Biochemist: What is the target?

Structural biologist: Adenosylcobinamide kinase from Bacillaceae, an enzyme of vitamin B12 biosynthesis, or possibly one domain of it. The site lies mostly on strands and loops, with a helix alongside.

Biochemist: The target sequence is MHFVSGGACNGKSAWVKQQSFWREDALWVSAYRKDQLPQDFKPLTVIEGLEEYIRLDSLEHGEDAVRIWSRRMEEWISREQERRCRLVLIGTDITKGIVPVQAEDRLWRDTAGWVYQEIVRKAAEADLIWYGLATPLKRGAGN

Our starting design, a 68-residue minibinder, is QNSFDALYGVRPLIRQAQKALPRFDSLTQEMRDDLRDMIDYVLANAGPEDRPAAERVKERFDRAVAAQ

Backbone model:
């Protein structure tokens, strides 16, 4: 599982398409298109807009969104191993500069932060993309 | 505020600042403000082994701002 994070419009998707693992037959799933989360994976599956999927679950399920995403991460890691495929997760860093006053926005930020921590902990690889500049956060052993 | 800087950690953020500083003059004001917040987080949270690098990126940032 490969996590790609950074600010909005920082070139995360373009960076993924430039990697050696890129395939033109990738399954590309986007919250920005209102795509449903995939029920199965292709040899390359990219899920973008994690912050938006998390926002929707936070609005619908409140504090249960954390538990839902924890279970989902376990299911996705298991499926990736079983299918012997590559899962790439793209998430936007939702930085506001000031602590949000709205309860929904605070819950969203906290849930996304927790989910991103779990993704980085469980990921084989992670990269921070900042205005087109990629910095490794985590690398797979010997790969 | 830098809600996700703790997620990335001090060392990766130092490396990111080191990549961005040579391009300071081409950064927008929004990018420069984000870079300032990143460096401030790094300074506040660097341990002893990372402290010299954190201070060097702060010094380079301050010089770049002063040269504007």
């Amino acid at each position: 599982m490969h996590f790609v994070s950074g600010g909005a419009c920082n070139g995360k998707s373009a960076w993924v398409k430039q990697q050696s693992f890129w395939r033109e037959d990738a399954l590309w799933v986007s919250a920005y298109r209102k795509d449903q989360l995939p029920q199965d994976f292709k040899p390359l599956t990219v899920i973008e807009g994690l912050e938006e999927y998390i926002r929707l679950d936070s609005l619908e399920h409140g504090e249960d969104a954390v538990r839902i995403w924890s279970r989902r991460m376990e299911e996705w890691i298991s499926r990736e191993q079983e299918r012997r495929c590559r899962l790439v997760l793209i998430g936007t860093d939702i930085t506001k500069g000031i602590v949000p006053v709205q309860a929904e926005d605070r819950l969203w930020r906290d849930t996304a932060g927790w989910v991103y921590q779990e993704i980085v902990r469980k990921a084989a690889e992670a990269d921070l993309i900042w205005y087109g500049l990629a910095t490794p956060l985590k690398r797979g052993a010997g790969n | 505020q830098n809600s996700f800087d703790a997620l990335y950690g001090v060392r990766p953020l130092i490396r990111q600042a080191q990549k961005a500083l040579p391009r300071f003059d081409s950064l927008t004001q929004e990018m420069r403000d984000d870079l300032r917040d990143m460096i401030d987080y790094v300074l506040a949270n660097a341990g002893p082994e990372d402290r010299p690098a954190a201070e060097r990126v702060k010094e380079r940032f301050d010089r770049a701002v002063a040269a504007q």

Structural biologist: That design cannot be placed on the target with confidence. All structures and binding effects here are computed estimates, untested by experiment.

Biochemist: The first candidate is Q16S, in the binder's first helix, where Gln16 has no known partner. Does it cost us any binding?

Structural biologist: Yes, binding is predicted to weaken. The pose remains uncertain, so contacts cannot tell us why.

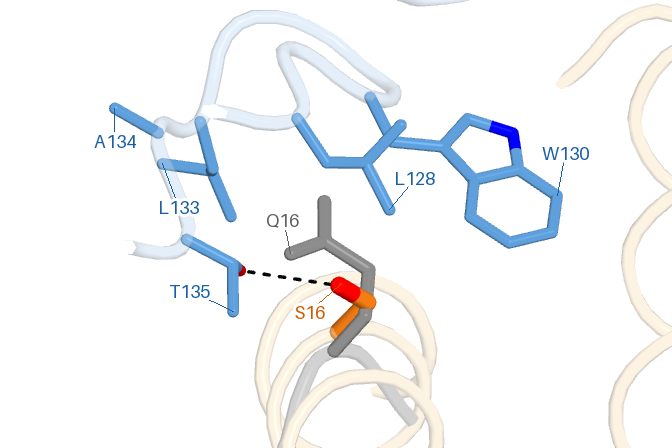
Q16S near target Leu128, Trp130 and Thr135, with the old side chain gray, the new one orange and target residues blue. Only one of the repeated predictions is pictured each time, with dashes for its possible hydrogen bonds; the description keeps to bonds found in a majority of the models.

Biochemist: Are Q1R and R23Y together deleterious? Both are binder loop positions without established contacts.

Structural biologist: No, the pair is predicted to be about neutral. There is still no reliable pose, and we keep the starting design.

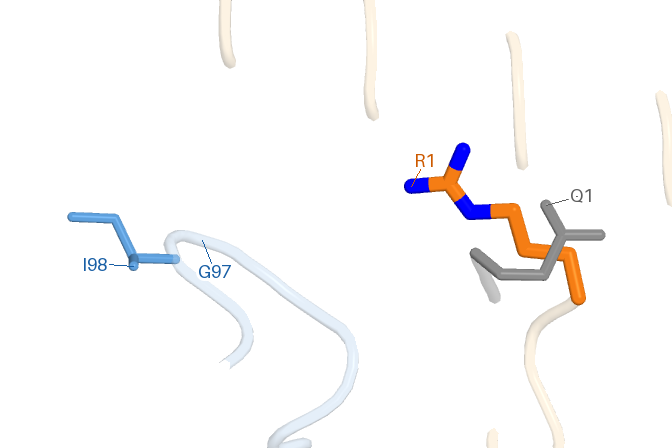
Q1R with target Gly97 and Ile98.

Biochemist: Does Q1M, at that same unplaced tip of the binder, reduce affinity?

Structural biologist: No, predicted affinity stays much as it is, and the placement stays doubtful. Neither swap at this position is kept.

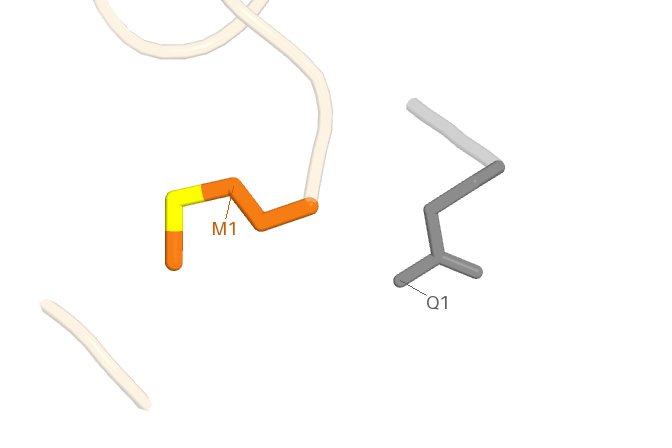
Q1M, with the old binder laid onto the new pose and no target residue close enough to draw.

Biochemist: What happens with M31R? Met31, in the binder's second helix, has no assigned partner.

Structural biologist: Binding probably deteriorates. A greasy side chain becomes charged, but without a trustworthy pose I cannot say what it meets.

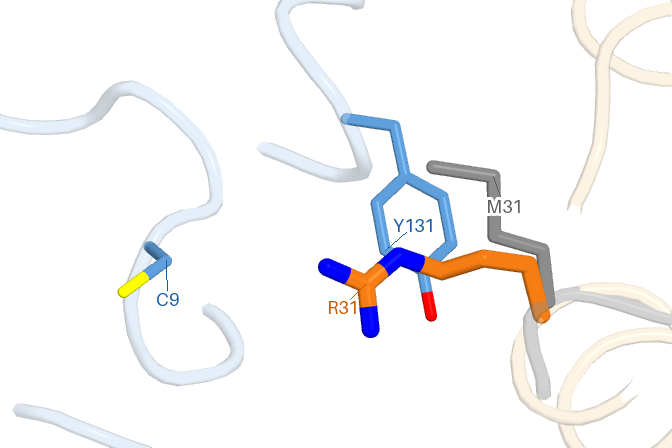
M31R with target Cys9 and Tyr131.

Biochemist: Would F4Y with Q16E disrupt binding? Neither Phe4, in the binder's opening loop, nor Gln16 has defined contacts.

Structural biologist: Yes, predicted binding suffers. The pose is unresolved, and the added hydroxyl cannot be judged apart from the added charge.

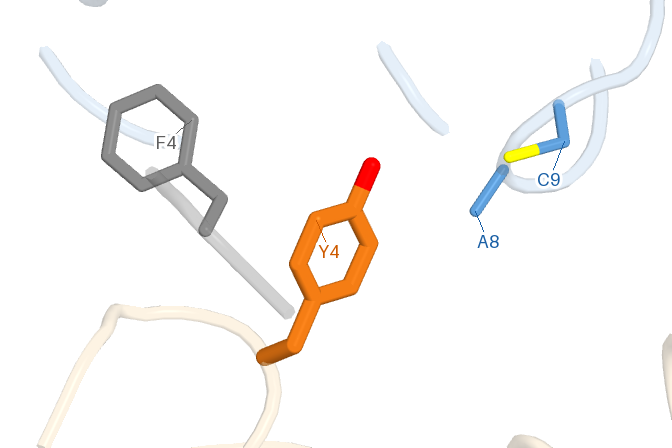
F4Y with target Ala8 and Cys9, the old binder laid onto the new pose.

Biochemist: Leu27, in the loop between the binder's first and second helices, has no known contacts either. Your verdict on L27Y: tighter, looser or the same?

Structural biologist: Much tighter, by prediction. A defined pose emerges, with Tyr27 against target Trp130. A broad aromatic ring plausibly suits that flat indole better than leucine does. This becomes the best design so far.

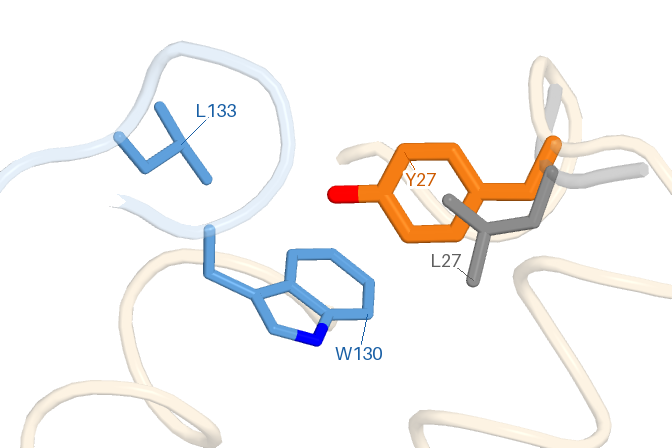
L27Y with target Trp130 and Leu133.

Biochemist: In that pose, Leu35 of the binder's second helix also rests on Trp130. Does L35V cost us anything?

Structural biologist: Yes, a great deal of predicted binding. Valine still touches Trp130, while binder Gln16 loses its packing on target Thr135. Valine is shorter and less comfortable in helices, so it may support the interface poorly.

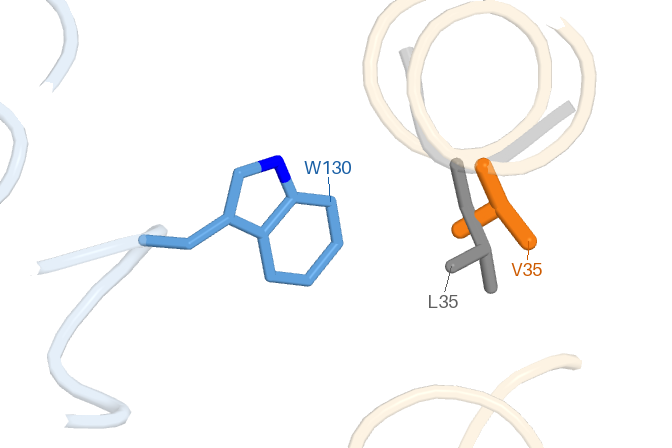
L35V with target Trp130.

Biochemist: Leu7, in the binder's opening loop, lies against Tyr116, Gln117 and Val120 on the target's helix. Is L7H deleterious?

Structural biologist: Yes, severely so in the prediction, and the pose becomes unreliable. A polar ring is probably a poor substitute for leucine on this largely nonpolar patch.

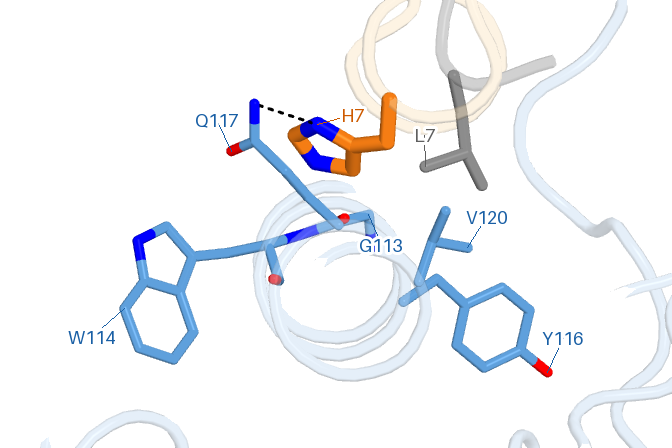
L7H with target Tyr116, Gln117 and Val120.

Biochemist: Does L7G with L35F reduce affinity? Those replace the leucines touching the target's helix and Trp130, respectively.

Structural biologist: Yes, predicted affinity falls sharply, and the binder again has no dependable placement. Glycine removes the packing side chain and phenylalanine may crowd its neighbors, but I cannot divide the blame.

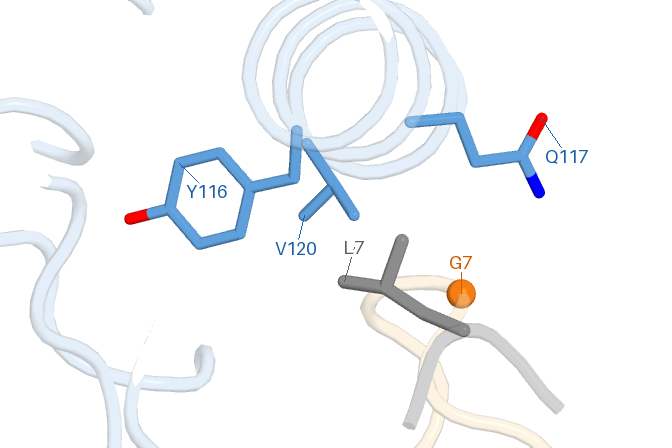
L7G with target Tyr116, Gln117 and Val120.

Biochemist: Binder Gln16 now contacts target Leu128, Trp130 and Thr135, and hydrogen-bonds to Thr135 and the Leu133 backbone. What happens with Q16L?

Structural biologist: Binding probably improves. Leucine gives up the hydrogen bonds, but keeps the packing and extends it to Leu133. Covering this greasy strand surface seems worth more than those bonds. Elsewhere, the backbone of binder Pro12 gains a hydrogen bond to Thr135, and Phe4 leaves target Asp93, Thr95 and Tyr116. We carry Q16L forward.

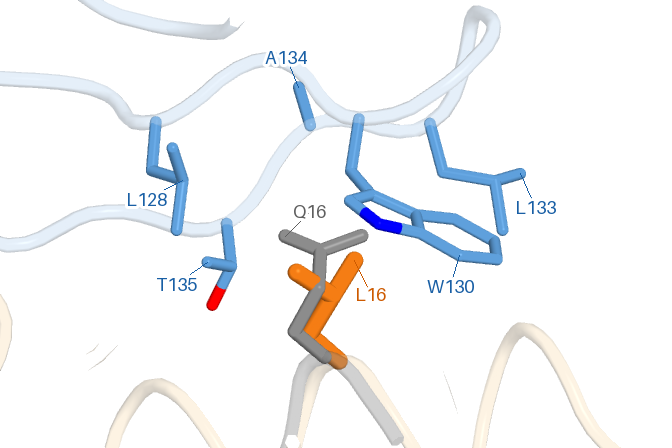
Q16L with target Leu128, Trp130, Leu133 and Thr135.

Biochemist: Would P12A with L16M disrupt binding? Besides that backbone bond, Pro12 touches target Leu137, and Leu16 has the contacts you just described.

Structural biologist: No, the pair is predicted to enhance binding. Ala12 only grazes target Thr135, Pro136 and Leu137, without the hydrogen bond. Met16 keeps leucine's partners and adds Ala134, and Phe4 regains its lost contacts. Flexible methionine may fit the strands better, or alanine may ease the first helix. Both swaps stay, though I cannot credit either alone.

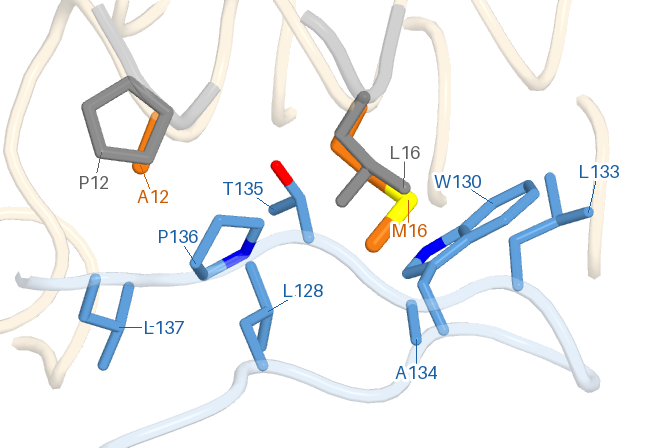
L16M and P12A with target Leu128, Trp130, Ala134, Thr135 and Leu137.

Biochemist: Tyr8, in the binder's opening loop, hydrogen-bonds to target Ser5 and packs against it, Asp93, Leu128 and Leu137. Is Y8L tighter, looser or the same?

Structural biologist: Looser, the model says. Leucine holds the target's leucines but loses Ser5 and Asp93, although binder Phe4 now touches that serine. Tyrosine probably suits this mixed spot by offering a ring to the nonpolar part and a hydroxyl to the polar part.

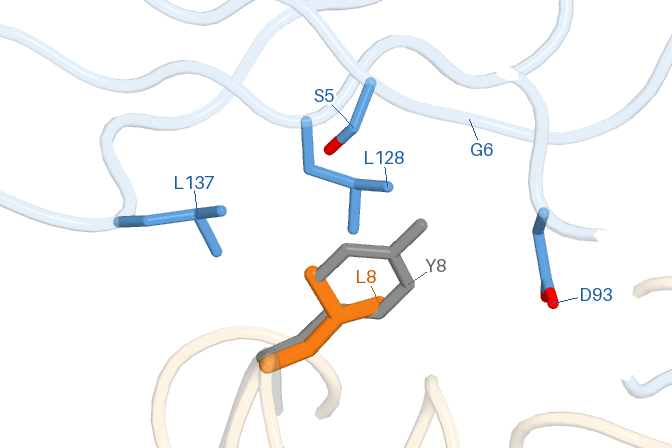
Y8L with target Ser5, Asp93, Leu128 and Leu137.

Biochemist: Binder Phe4 sits against target Asp93, Thr95, Gly113 and Tyr116, while its neighbor Asp5 has no lasting contact. Do F4W and D5S together cost us binding?

Structural biologist: No, they bring a predicted gain. Trp4 takes different partners: target Lys96, Leu128 and Trp130. The binder's new Ser5 just brushes Thr95, and its Ser3 now meets Lys96. The larger ring may help enclose Trp130, though removing aspartate's charge could also matter. The best design so far now includes both.

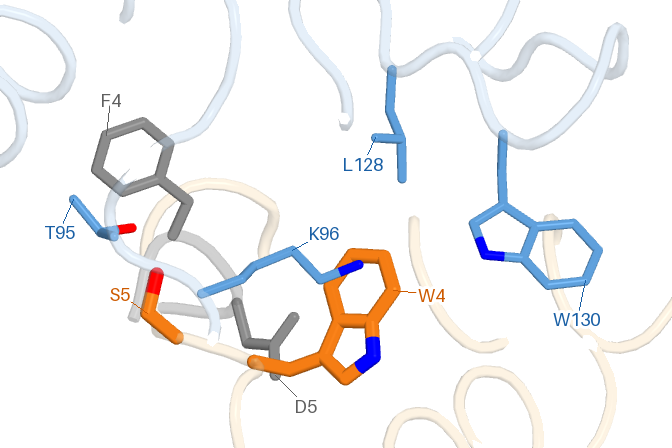
F4W and D5S with target Thr95, Lys96, Leu128 and Trp130, the old binder laid onto the new pose.

Biochemist: Binder Tyr8 now hydrogen-bonds to both target Ser5 and Asp93, while packing on Asp93, Leu128 and Leu137. Is Y8R deleterious?

Structural biologist: Yes, strongly, according to the prediction. Arginine forms a salt bridge with Asp93 and still touches the leucines, but the bond to target Ser5 goes, and binder Leu7 slips off Val120. The charge pair apparently cannot replace a rigid ring with a well-placed hydroxyl.

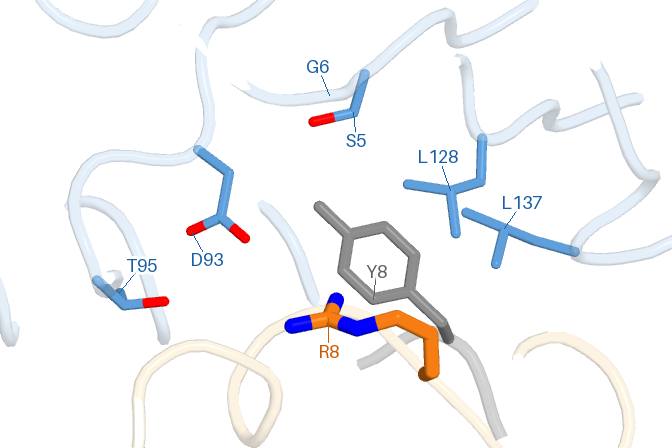
Y8R with target Ser5, Asp93, Leu128 and Leu137.

Biochemist: Binder Met16 spans target Leu128, Trp130, Leu133, Ala134 and Thr135. Does M16Y reduce affinity?

Structural biologist: Yes, expected affinity drops steeply. Tyrosine hydrogen-bonds to the Trp130 backbone but loses Leu128 and Ala134. Binder Trp4 also leaves Leu128, Leu7 leaves Val120, and Ser3 trades Lys96 for Thr95. New hydrogen bonds from Ser3 to Thr95 and from binder Asp34 to target Tyr131 do not compensate. I suspect the stiff ring is too bulky and shifts the interface.

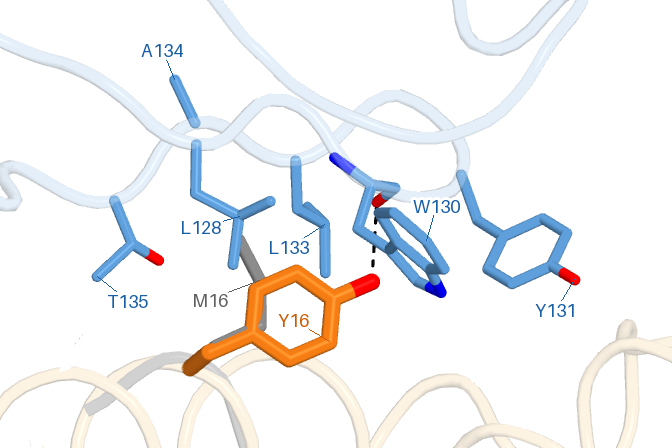
M16Y with target Leu128, Trp130, Leu133, Ala134 and Thr135.

Biochemist: Binder Leu35 still leans on target Trp130. What happens with L35K?

Structural biologist: Binding probably deteriorates a lot. Lysine also touches Trp130, so the contacts alone don't explain it. Since valine fares badly too, leucine's shape and nonpolar character may both matter, perhaps to the binder's own fold as well.

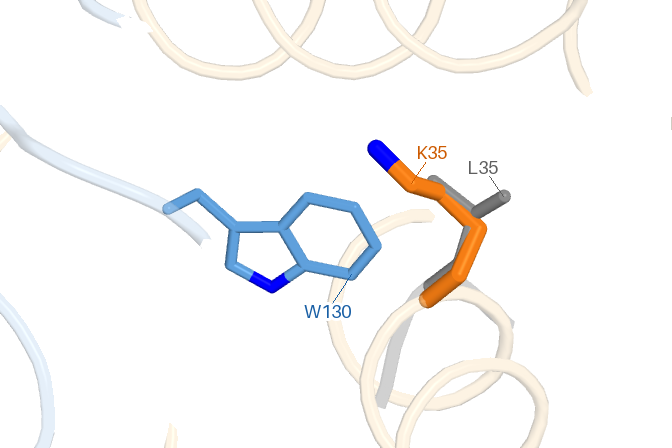
L35K with target Trp130.

Biochemist: Asp34, in the binder's second helix, makes a salt bridge with target Lys96 and a hydrogen bond to Trp130. Would D34F disrupt binding?

Structural biologist: Yes, the predicted disruption is large. Phenylalanine lies against Trp130 and Tyr131 but sacrifices both polar links. Binder Ser3 also loses Lys96, and Trp4 loses Leu128. This edge of the site seems to need a carboxylate more than another ring.

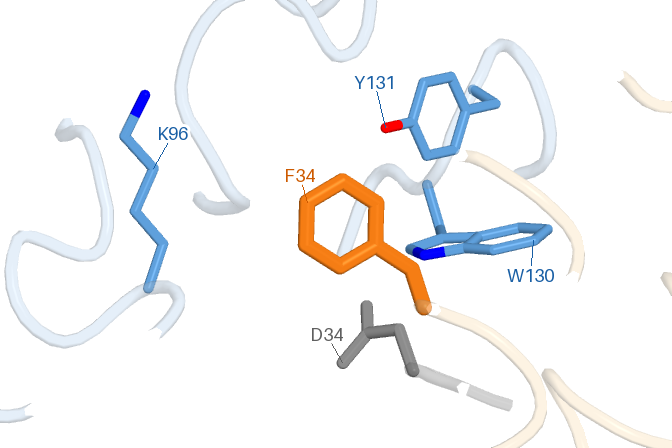
D34F with target Lys96, Trp130 and Tyr131.

Biochemist: Which design comes out best overall?

Structural biologist: The one carrying F4W, D5S, P12A, L16M and L27Y, with methionine thus replacing the original Gln16. It is predicted to bind far better than the start, with a confidently modeled interface.

Its sequence is QNSWSALYGVRALIRMAQKALPRFDSYTQEMRDDLRDMIDYVLANAGPEDRPAAERVKERFDRAVAAQ

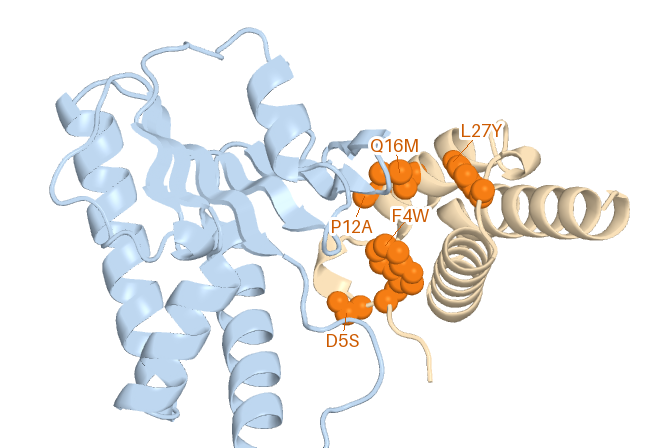
The final complex, with the target pale blue, the binder pale orange and side chains that differ from the start as orange spheres.

Biochemist: So what does this target want from a binder?

Structural biologist: The predictions favor surrounding target Trp130 with aromatic and nonpolar side chains: binder Trp4, Met16, Ala20, Tyr27, Leu35 and Met38, with Met31 on neighboring Tyr131. Tyrosine at 27 brings the largest modeled gain. Position 16 does best with a flexible, medium-sized nonpolar residue, and binder Leu7 provides a separate hold on the target's helix.

They also favor specific polar partners: binder Tyr8 for target Ser5 and Asp93, and binder Asp34 for Lys96 and Trp130. Binder Arg15 and Lys19 add hydrogen bonds along target Ala134 to Pro136, though no candidate tests them.

They argue against replacing the leucines at 7 and 35, putting serine or tyrosine at 16, or placing arginine at 8 or 31. Trading Tyr8 or Asp34 for a purely greasy residue also weakens predicted binding, so extra nonpolar surface is favored only where it fits and spares those polar links.